Changes to a minibinder against ferrous iron transport protein A

The target was ferrous iron transport protein A from unclassified Gammaproteobacteria.

Target sequence: MDQALNLNHPETGFHGLISHIGGGKALQKKLMSLGLRKGQEILVLHQRHGGVVVSSNGSRVALGSSIAANVFLRPTPAQDTDTLT

Starting binder sequence: MPKPSLEDILDAFRSFADYNIEEDEDAVTILWWYEAFKAFLRQNGDEEELEQIRSWMEQAFERGGFKFVDADD

Backbone model:
Amino acid sequence: MDQALNLNHPETGFHGLISHIGGGKALQKKLMSLGLRKGQEILVLHQRHGGVVVSSNGSRVALGSSIAANVFLRPTPAQDTDTLT
Amino acid sequence: MPKPSLEDILDAFRSFADYNIEEDEDAVTILWWYEAFKAFLRQNGDEEELEQIRSWMEQAFERGGFKFVDADD
């Protein structure tokens, strides 16, 4: 049984897409107001046990691990590597 | 004396929280300390102190150019 990938799993330098936000509607609205929404590209700037900092739409967002567990990620397809060099 | 007060712990942490958070490495280190203090205060049942620390963290992260999110209530 597959588990969903969330923001606690990737290492520093990961680039991907938010597939959905878990939790209740209030949490979803708060994260959306910070630029964390379904379909948003994010870059993990620094990951450590207990928290993560991501870049989303040019803003740095600091998330504790309990919140990061609710931000689910879509695997990144290799679509924009049209040149190997 | 039996133990330092929670106010003494808060004063030490407040001095740390006045630090300007400028680097991503510093931000995740401070998140780690915040989670540890949060766990300690929950064991002691000090909800007002938890809110104070959270308010300080929000202000400190915003001053450093970060948006901060934590689970509340």
């Amino acid at each position: 049984m597959d588990q969903a990938l969330n923001l606690n799993h990737p290492e520093t330098g990961f680039h991907g897409l938010i597939s959905h936000i878990g939790g209740g509607k209030a949490l979803q609205k708060k994260l959306m107001s910070l630029g964390l929404r379904k379909g948003q590209e994010i870059l993990v700037l620094h990951q450590r046990h207990g928290g993560v900092v991501v870049s989303s739409n040019g803003s740095r967002v600091a998330l504790g691990s309990s919140i990061a567990a609710n931000v689910f990620l879509r695997p990144t397809p290799a679509q924009d590597t049209d040149t190997l060099t | 004396m039996p133990k330092p007060s929670l106010e003494d712990i808060l004063d030490a942490f407040r001095s740390f929280a006045d630090y300007n958070i400028e680097e991503d490495e510093d931000a995740v280190t401070i998140l780690w300390w915040y989670e540890a203090f949060k766990a300690f205060l929950r064991q002691n049942g000090d909800e007002e102190e938890l809110e104070q620390i959270r308010s300080w963290m929000e202000q400190a992260f915003e001053r450093g150019g970060f948006k901060f999110v934590d689970a509340d209530d």

All structures and binding effects here were predicted by a model, so experiments might tell a different story.

The first round introduced Leu31Gln/Phe61Ile into the starting binder, and the result ranked worse. Leu31, in the binder's second helix, had rested against target Gly51, Ala62 and Leu63, while Phe61 in the third helix also met Ala62. The variant could not be placed reliably on the target. A polar amide may have suited this nonpolar patch poorly, though the loss of the aromatic ring could also have contributed.

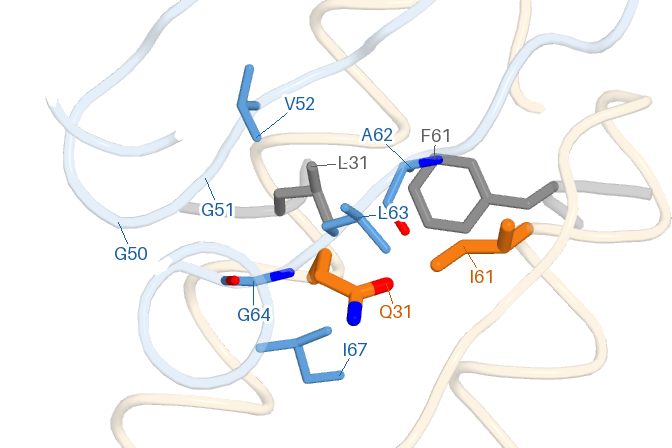
Leu31Gln/Phe61Ile near target Gly51, Ala62 and Leu63, with old side chains in gray, new ones in orange and target residues in blue. These views use one predicted model apiece and draw its polar contacts as dashes; some don't hold up in repeat predictions, and the text doesn't count them.

Phe37Ile, in round two, was predicted to be neutral. Neither side chain at this second-helix position kept a consistent contact with the target, which probably explained the indifference. The starting design remained the current lead.

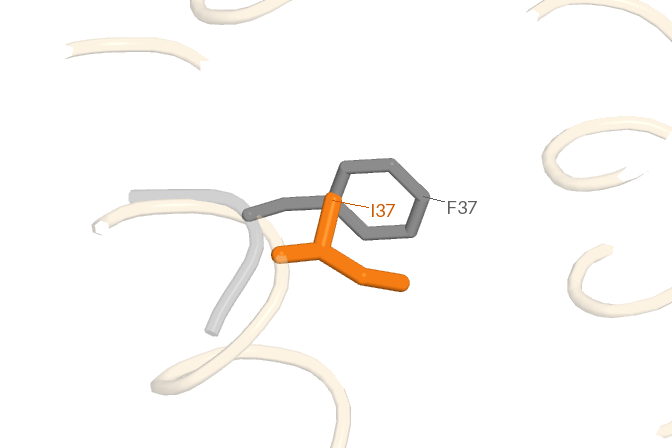
Phe37Ile, with no target residue near enough to be drawn.

With Lys67Tyr in round three, predicted affinity was essentially unchanged. Both residues, on the binder's strand, lay against target Leu34, Ser59 and Val61 and formed backbone hydrogen bonds with Arg60 and Ala62. Such pairing needs no particular side chain, a likely reason for the tolerance. Nearby, binder Phe66 picked up target Ala62 and binder Val69 let go of target Leu34. The change was not kept.

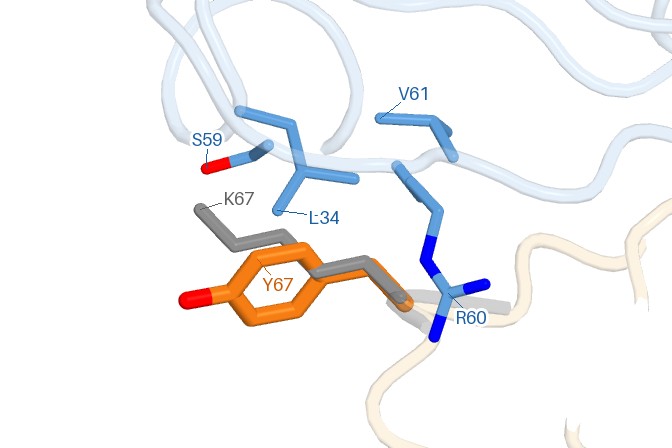
Lys67Tyr beside target Leu34, Ser59, Arg60 and Val61.

Round four combined Asp24Gln/Leu31His, and predicted affinity decreased. Asp24, in the binder's second helix, had formed a salt bridge with target Arg60 and touched Leu45, His46 and Val53. Glutamine removed that charge, while histidine put a polar ring where leucine had met target Ala62 and Leu63. Either could have been responsible, and the model gave no dependable arrangement of the complex to inspect.

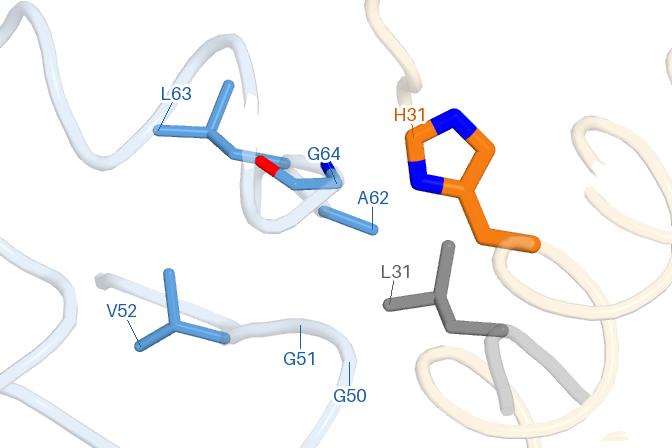
Leu31His with target Gly50, Gly51, Val52, Ala62, Leu63 and Gly64.

Round five brought Asp24Ala/Phe66Tyr/Asp70Ser, which ranked far better and became the current lead. Binder Ala24 stayed against target Leu45 and Val53 but gave up His46 and the Arg60 salt bridge. In the binder's loops, Tyr66 met target Val53 and Arg60 as phenylalanine had, and Ser70 only grazed target Ile67, like the aspartate before it.

Elsewhere, binder Val69 gained a backbone hydrogen bond with target Gly64, while binder Leu31, Phe61 and Lys67 lost contact with target Gly51, Ala62 and Ser59, respectively. Longer strand pairing and a methyl group beside nonpolar residues plausibly outweighed the losses, but no single change could be credited.

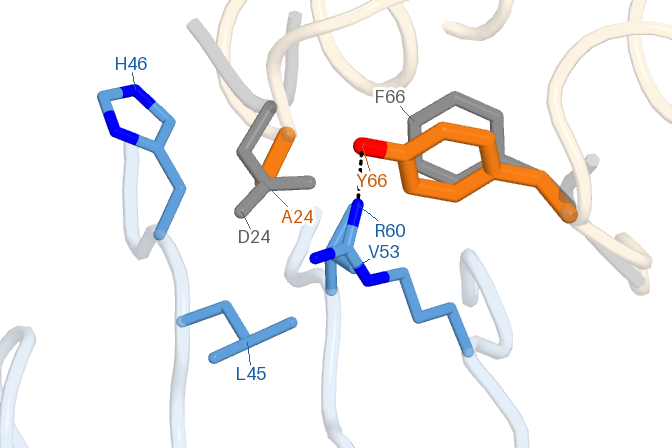
Asp24Ala/Phe66Tyr with target Leu45, His46, Val53 and Arg60.

On that background, Glu25Thr/Ser70Val was predicted to be deleterious in round six. Thr25, in the binder's second helix, still touched target His46, and Val70 merely brushed target Gly64 and Ile67. Binder Val28 traded target Gly51 and Val52 for Gln47, while binder Leu31 and Trp32 reached target Gly51 and His49, respectively. Removing an acid near target His46 and Arg48 may have been costly, but these mixed shifts gave no clear cause.

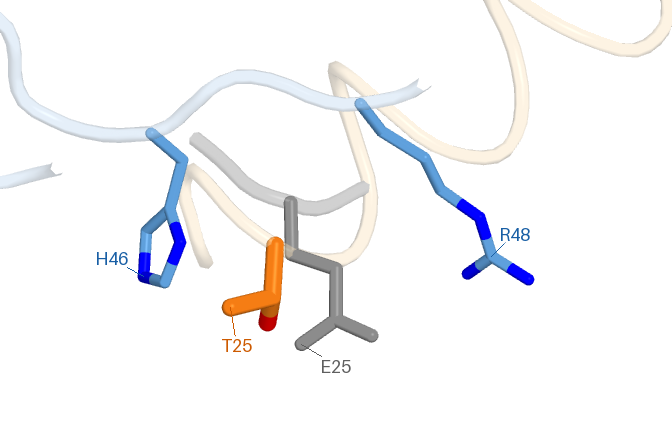
Glu25Thr next to target His46 and Arg48.

Lys67Ser came alone in round seven, and predicted affinity increased, making this the current lead. Serine preserved the backbone bonds to target Arg60 and Ala62 and the contact with Leu34, and also met Val61. Binder Trp32 gained target His49, while binder Val28 lost target Val53. Shedding a positive charge near target Arg60 might have helped. Tyrosine had also removed that charge without benefit, however, so serine's small size or the intervening changes probably mattered too.

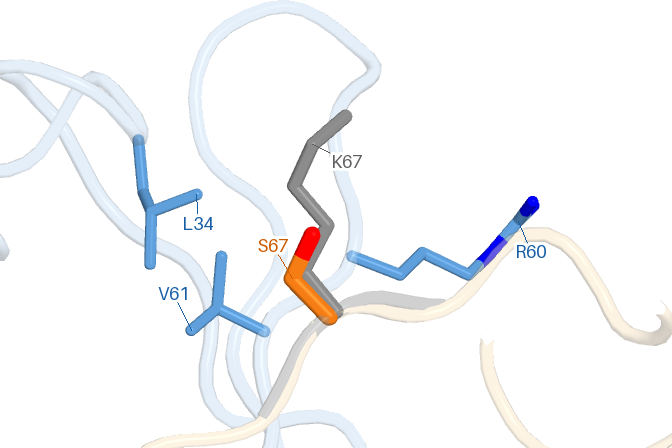
Lys67Ser alongside target Leu34, Arg60 and Val61.

The eighth round's Val28Tyr/Val69Ile was predicted to be tolerated, ranking about the same, and was not carried forward. In the second helix, binder Tyr28 retained target His46, Arg48 and Gly51 and exchanged Val52 for Gly50. On the strand, binder Ile69 kept its backbone bonds and its contacts with target Lys30, Leu31, Leu63 and Ile67, adding Leu34. Binder Trp32 lost target His49. Both sites apparently had room for more bulk, with no net reward.

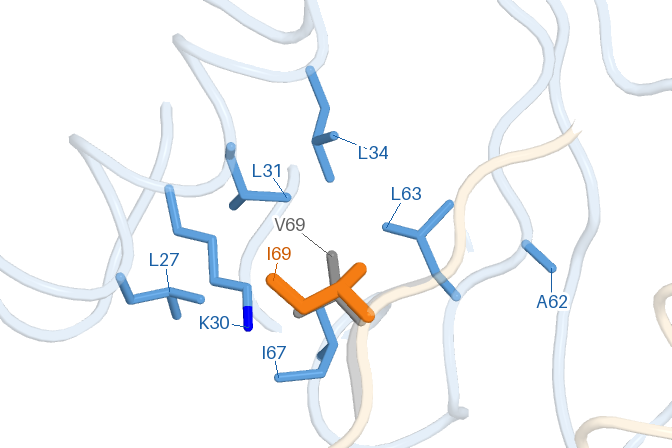
Val69Ile among target Lys30, Leu31, Leu34, Leu63 and Ile67.

After Ala24Gly/Glu25Arg/Phe61Tyr in round nine, predicted affinity was much lower. Binder positions 24 and 25 no longer held any stable contact, abandoning target Leu45, Val53 and His46. Closer contact of binder Tyr61 with target Ala62, and of binder Leu31 with target Gly51, did not compensate. Glycine removed the methyl group and may have loosened the helix, while arginine may have been repelled by the target's basic residues.

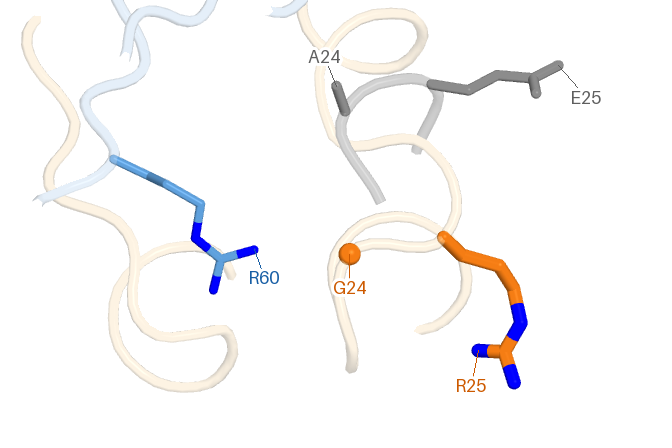
Ala24Gly/Glu25Arg with target Arg60, the previous binder superimposed on the new pose.

Thr29Asn/Glu35Asp/Ala71Ser ranked worse in round ten. In the binder's second helix, Asn29 formed a hydrogen bond to target Arg48, which threonine had only skimmed. Asp35 kept a faint contact with target Gly64 but no longer reached Ser65, and Ser71, in the binder's tail, stayed at the fringe of target Ser66 and Ile67. The contacts did not explain the decline, and an added hydrogen bond was evidently no guarantee of improvement.

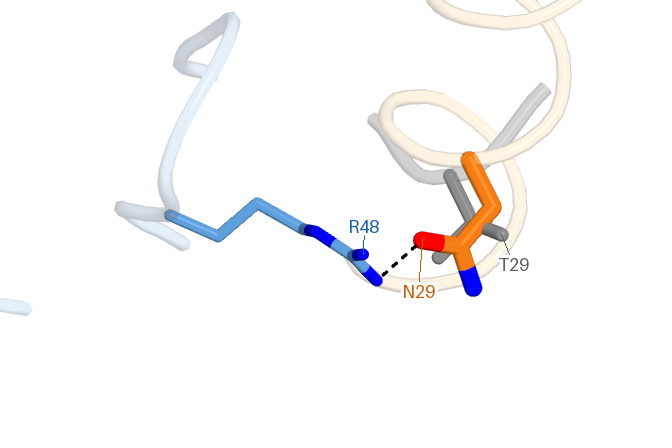
Thr29Asn and target Arg48.

In round eleven, Leu31Ala/Tyr66Lys/Phe68Met was predicted to be severely damaging. Binder Leu31 had covered target Ala62 and Leu63, binder Tyr66 had lain against target Val53 and Arg60, and Phe68 on the binder's strand had met Ala62. No convincing bound structure emerged afterward. Alanine probably left the nonpolar patch underfilled, and lysine would have brought like charge toward Arg60, although the three effects could not be separated.

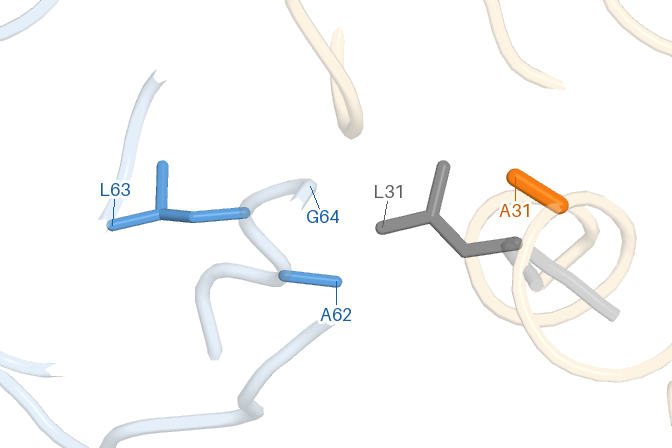
Leu31Ala opposite target Ala62, Leu63 and Gly64.

Round twelve paired Glu25Asp/Leu31Tyr, and predicted affinity decreased sharply. The binder's position on the target was again uncertain. Aspartate kept the charge beside target His46 but shortened its reach, and tyrosine may have been too large for the space over target Ala62 and Leu63. Polar, small and aromatic replacements of binder Leu31 had now all accompanied declines, suggesting a need for leucine's shape and hydrophobicity, though none was tested alone.

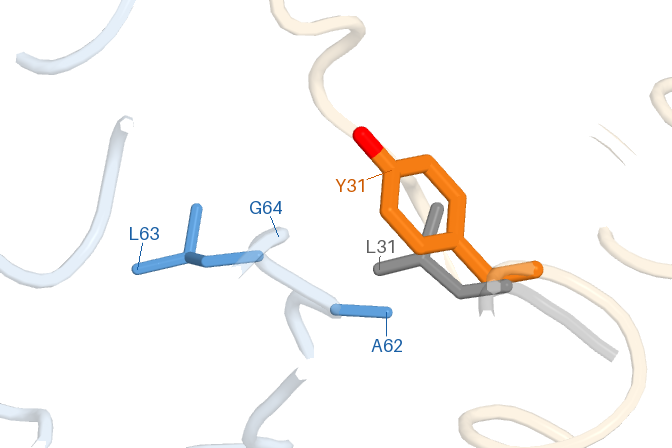
Leu31Tyr facing target Ala62, Leu63 and Gly64.

The single change Glu35Ser ranked far worse in round thirteen. The binder's glutamate had only brushed target Gly64 and Ser65, and serine made no lasting contact. Binder Trp32 moved from target His49 to Gly50, and binder Val28 regained target Val53. These small differences hardly accounted for so large an effect. Glutamate's length or helix preference might have mattered, since both serine and the earlier aspartate fall short in those respects.

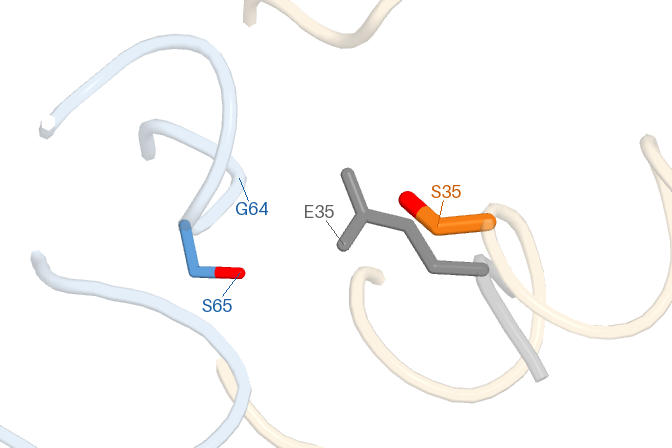
Glu35Ser near target Gly64 and Ser65.

For Ala71Phe in round fourteen, predicted affinity was far lower. Alanine had sat lightly by target Ser66 and Ile67, whereas the ring lay against target Leu27. Binder Phe68 lost target Ala62, although binder Val28 gained target Val53 and the backbone of binder Gly64 bonded to target Arg60. Accommodating the ring may have strained the adjoining strand, but the contacts left the cause unsettled.

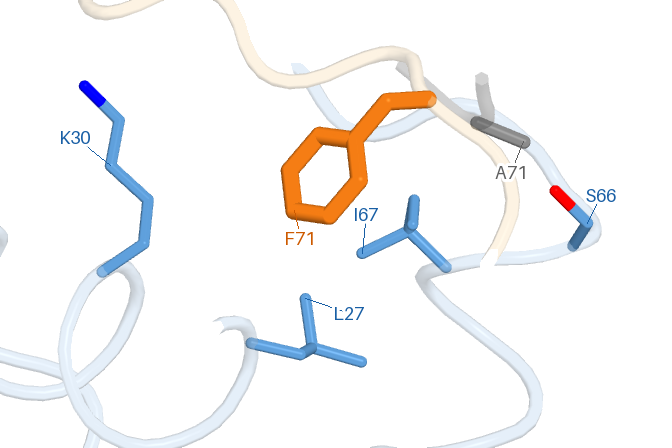
Ala71Phe with target Leu27, Lys30, Ser66 and Ile67.

Val28Gly/Phe68Leu, in round fifteen, was predicted to be beneficial and gave the new current lead. Binder Val28 had pressed against target His46, Arg48, Gly51 and Val52, while glycine only grazed His46, Arg48 and Val53. Binder Leu68 likewise eased away from target Ala62. In exchange, binder Leu31, Trp32 and Glu35 settled against target Gly51, Arg48 and Gly64, respectively. Less bulk may have let the helix seat more closely, though either change could have been responsible, and the larger Tyr28 had earlier been tolerated.

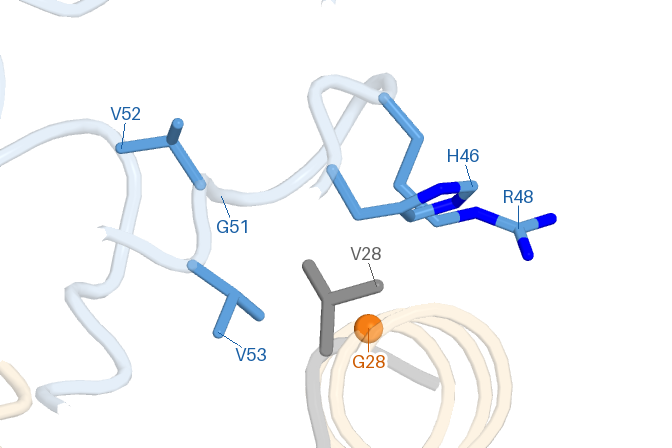
Val28Gly beside target His46, Arg48, Gly51, Val52 and Val53.

Round sixteen tried Glu25Arg/Thr29Leu/Asp73Gln, which ranked far worse. Binder Arg25 scarcely reached target His46, Leu29 lost the hydrogen bond that threonine made to target Arg48 in the current lead, and the terminal Gln73 just skimmed target Ser66. Binder Ala24 also lost target Leu45. A new salt bridge from binder Asp26 to target Arg48 and firmer contact between binder Leu68 and target Ala62 were not enough. As in round nine, arginine at position 25 may have been repelled by a basic surface.

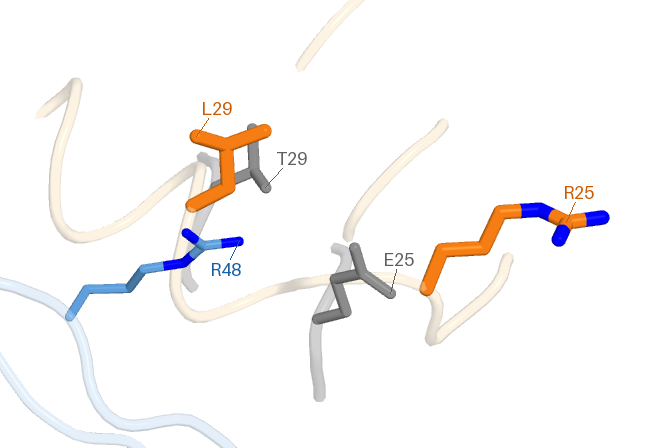
Glu25Arg/Thr29Leu with target Arg48, the previous binder superimposed on the new pose.

The best design overall came from round fifteen and carried Asp24Ala/Val28Gly/Phe66Tyr/Lys67Ser/Phe68Leu/Asp70Ser. It ranked far better than the start, and its interface was predicted with confidence.

Final binder sequence: MPKPSLEDILDAFRSFADYNIEEAEDAGTILWWYEAFKAFLRQNGDEEELEQIRSWMEQAFERGGYSLVSADD

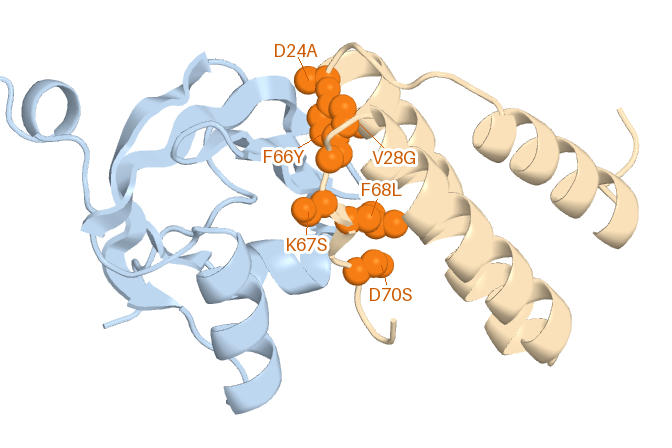
The whole final complex, with the target pale blue, the binder pale orange and side chains that differ from the start as orange spheres.

Against this target, the predictions favored a binder that paired a strand with the target's backbone and laid a helix alongside. Binder Ser67 and Val69 supplied the pairing to target Arg60, Ala62 and Gly64. Position 67 did best small and uncharged, while position 69 suited a branched hydrophobic residue against target Leu31, Leu63 and Ile67. An aromatic ring at binder position 66 covered target Val53 and Arg60, with tyrosine also hydrogen bonding to that arginine in the final model.

On the binder's helix, the predictions favored alanine at 24 against target Leu45, glutamate at 25 by target His46, and leucine at 31 over target Gly51 and Ala62. Binder Thr29 and the never-varied Trp32 engaged target Arg48, and positions 28 and 68 could be trimmed together. Most of these preferences came from combined changes, so the firmest were the isolated ones: serine at 67, glutamate over serine at 35, and alanine over phenylalanine at 71. The predictions argued against replacing binder Leu31, shortening Glu35, adding bulk at 71, or pointing positive charge from positions 25 or 66 toward the target's arginines.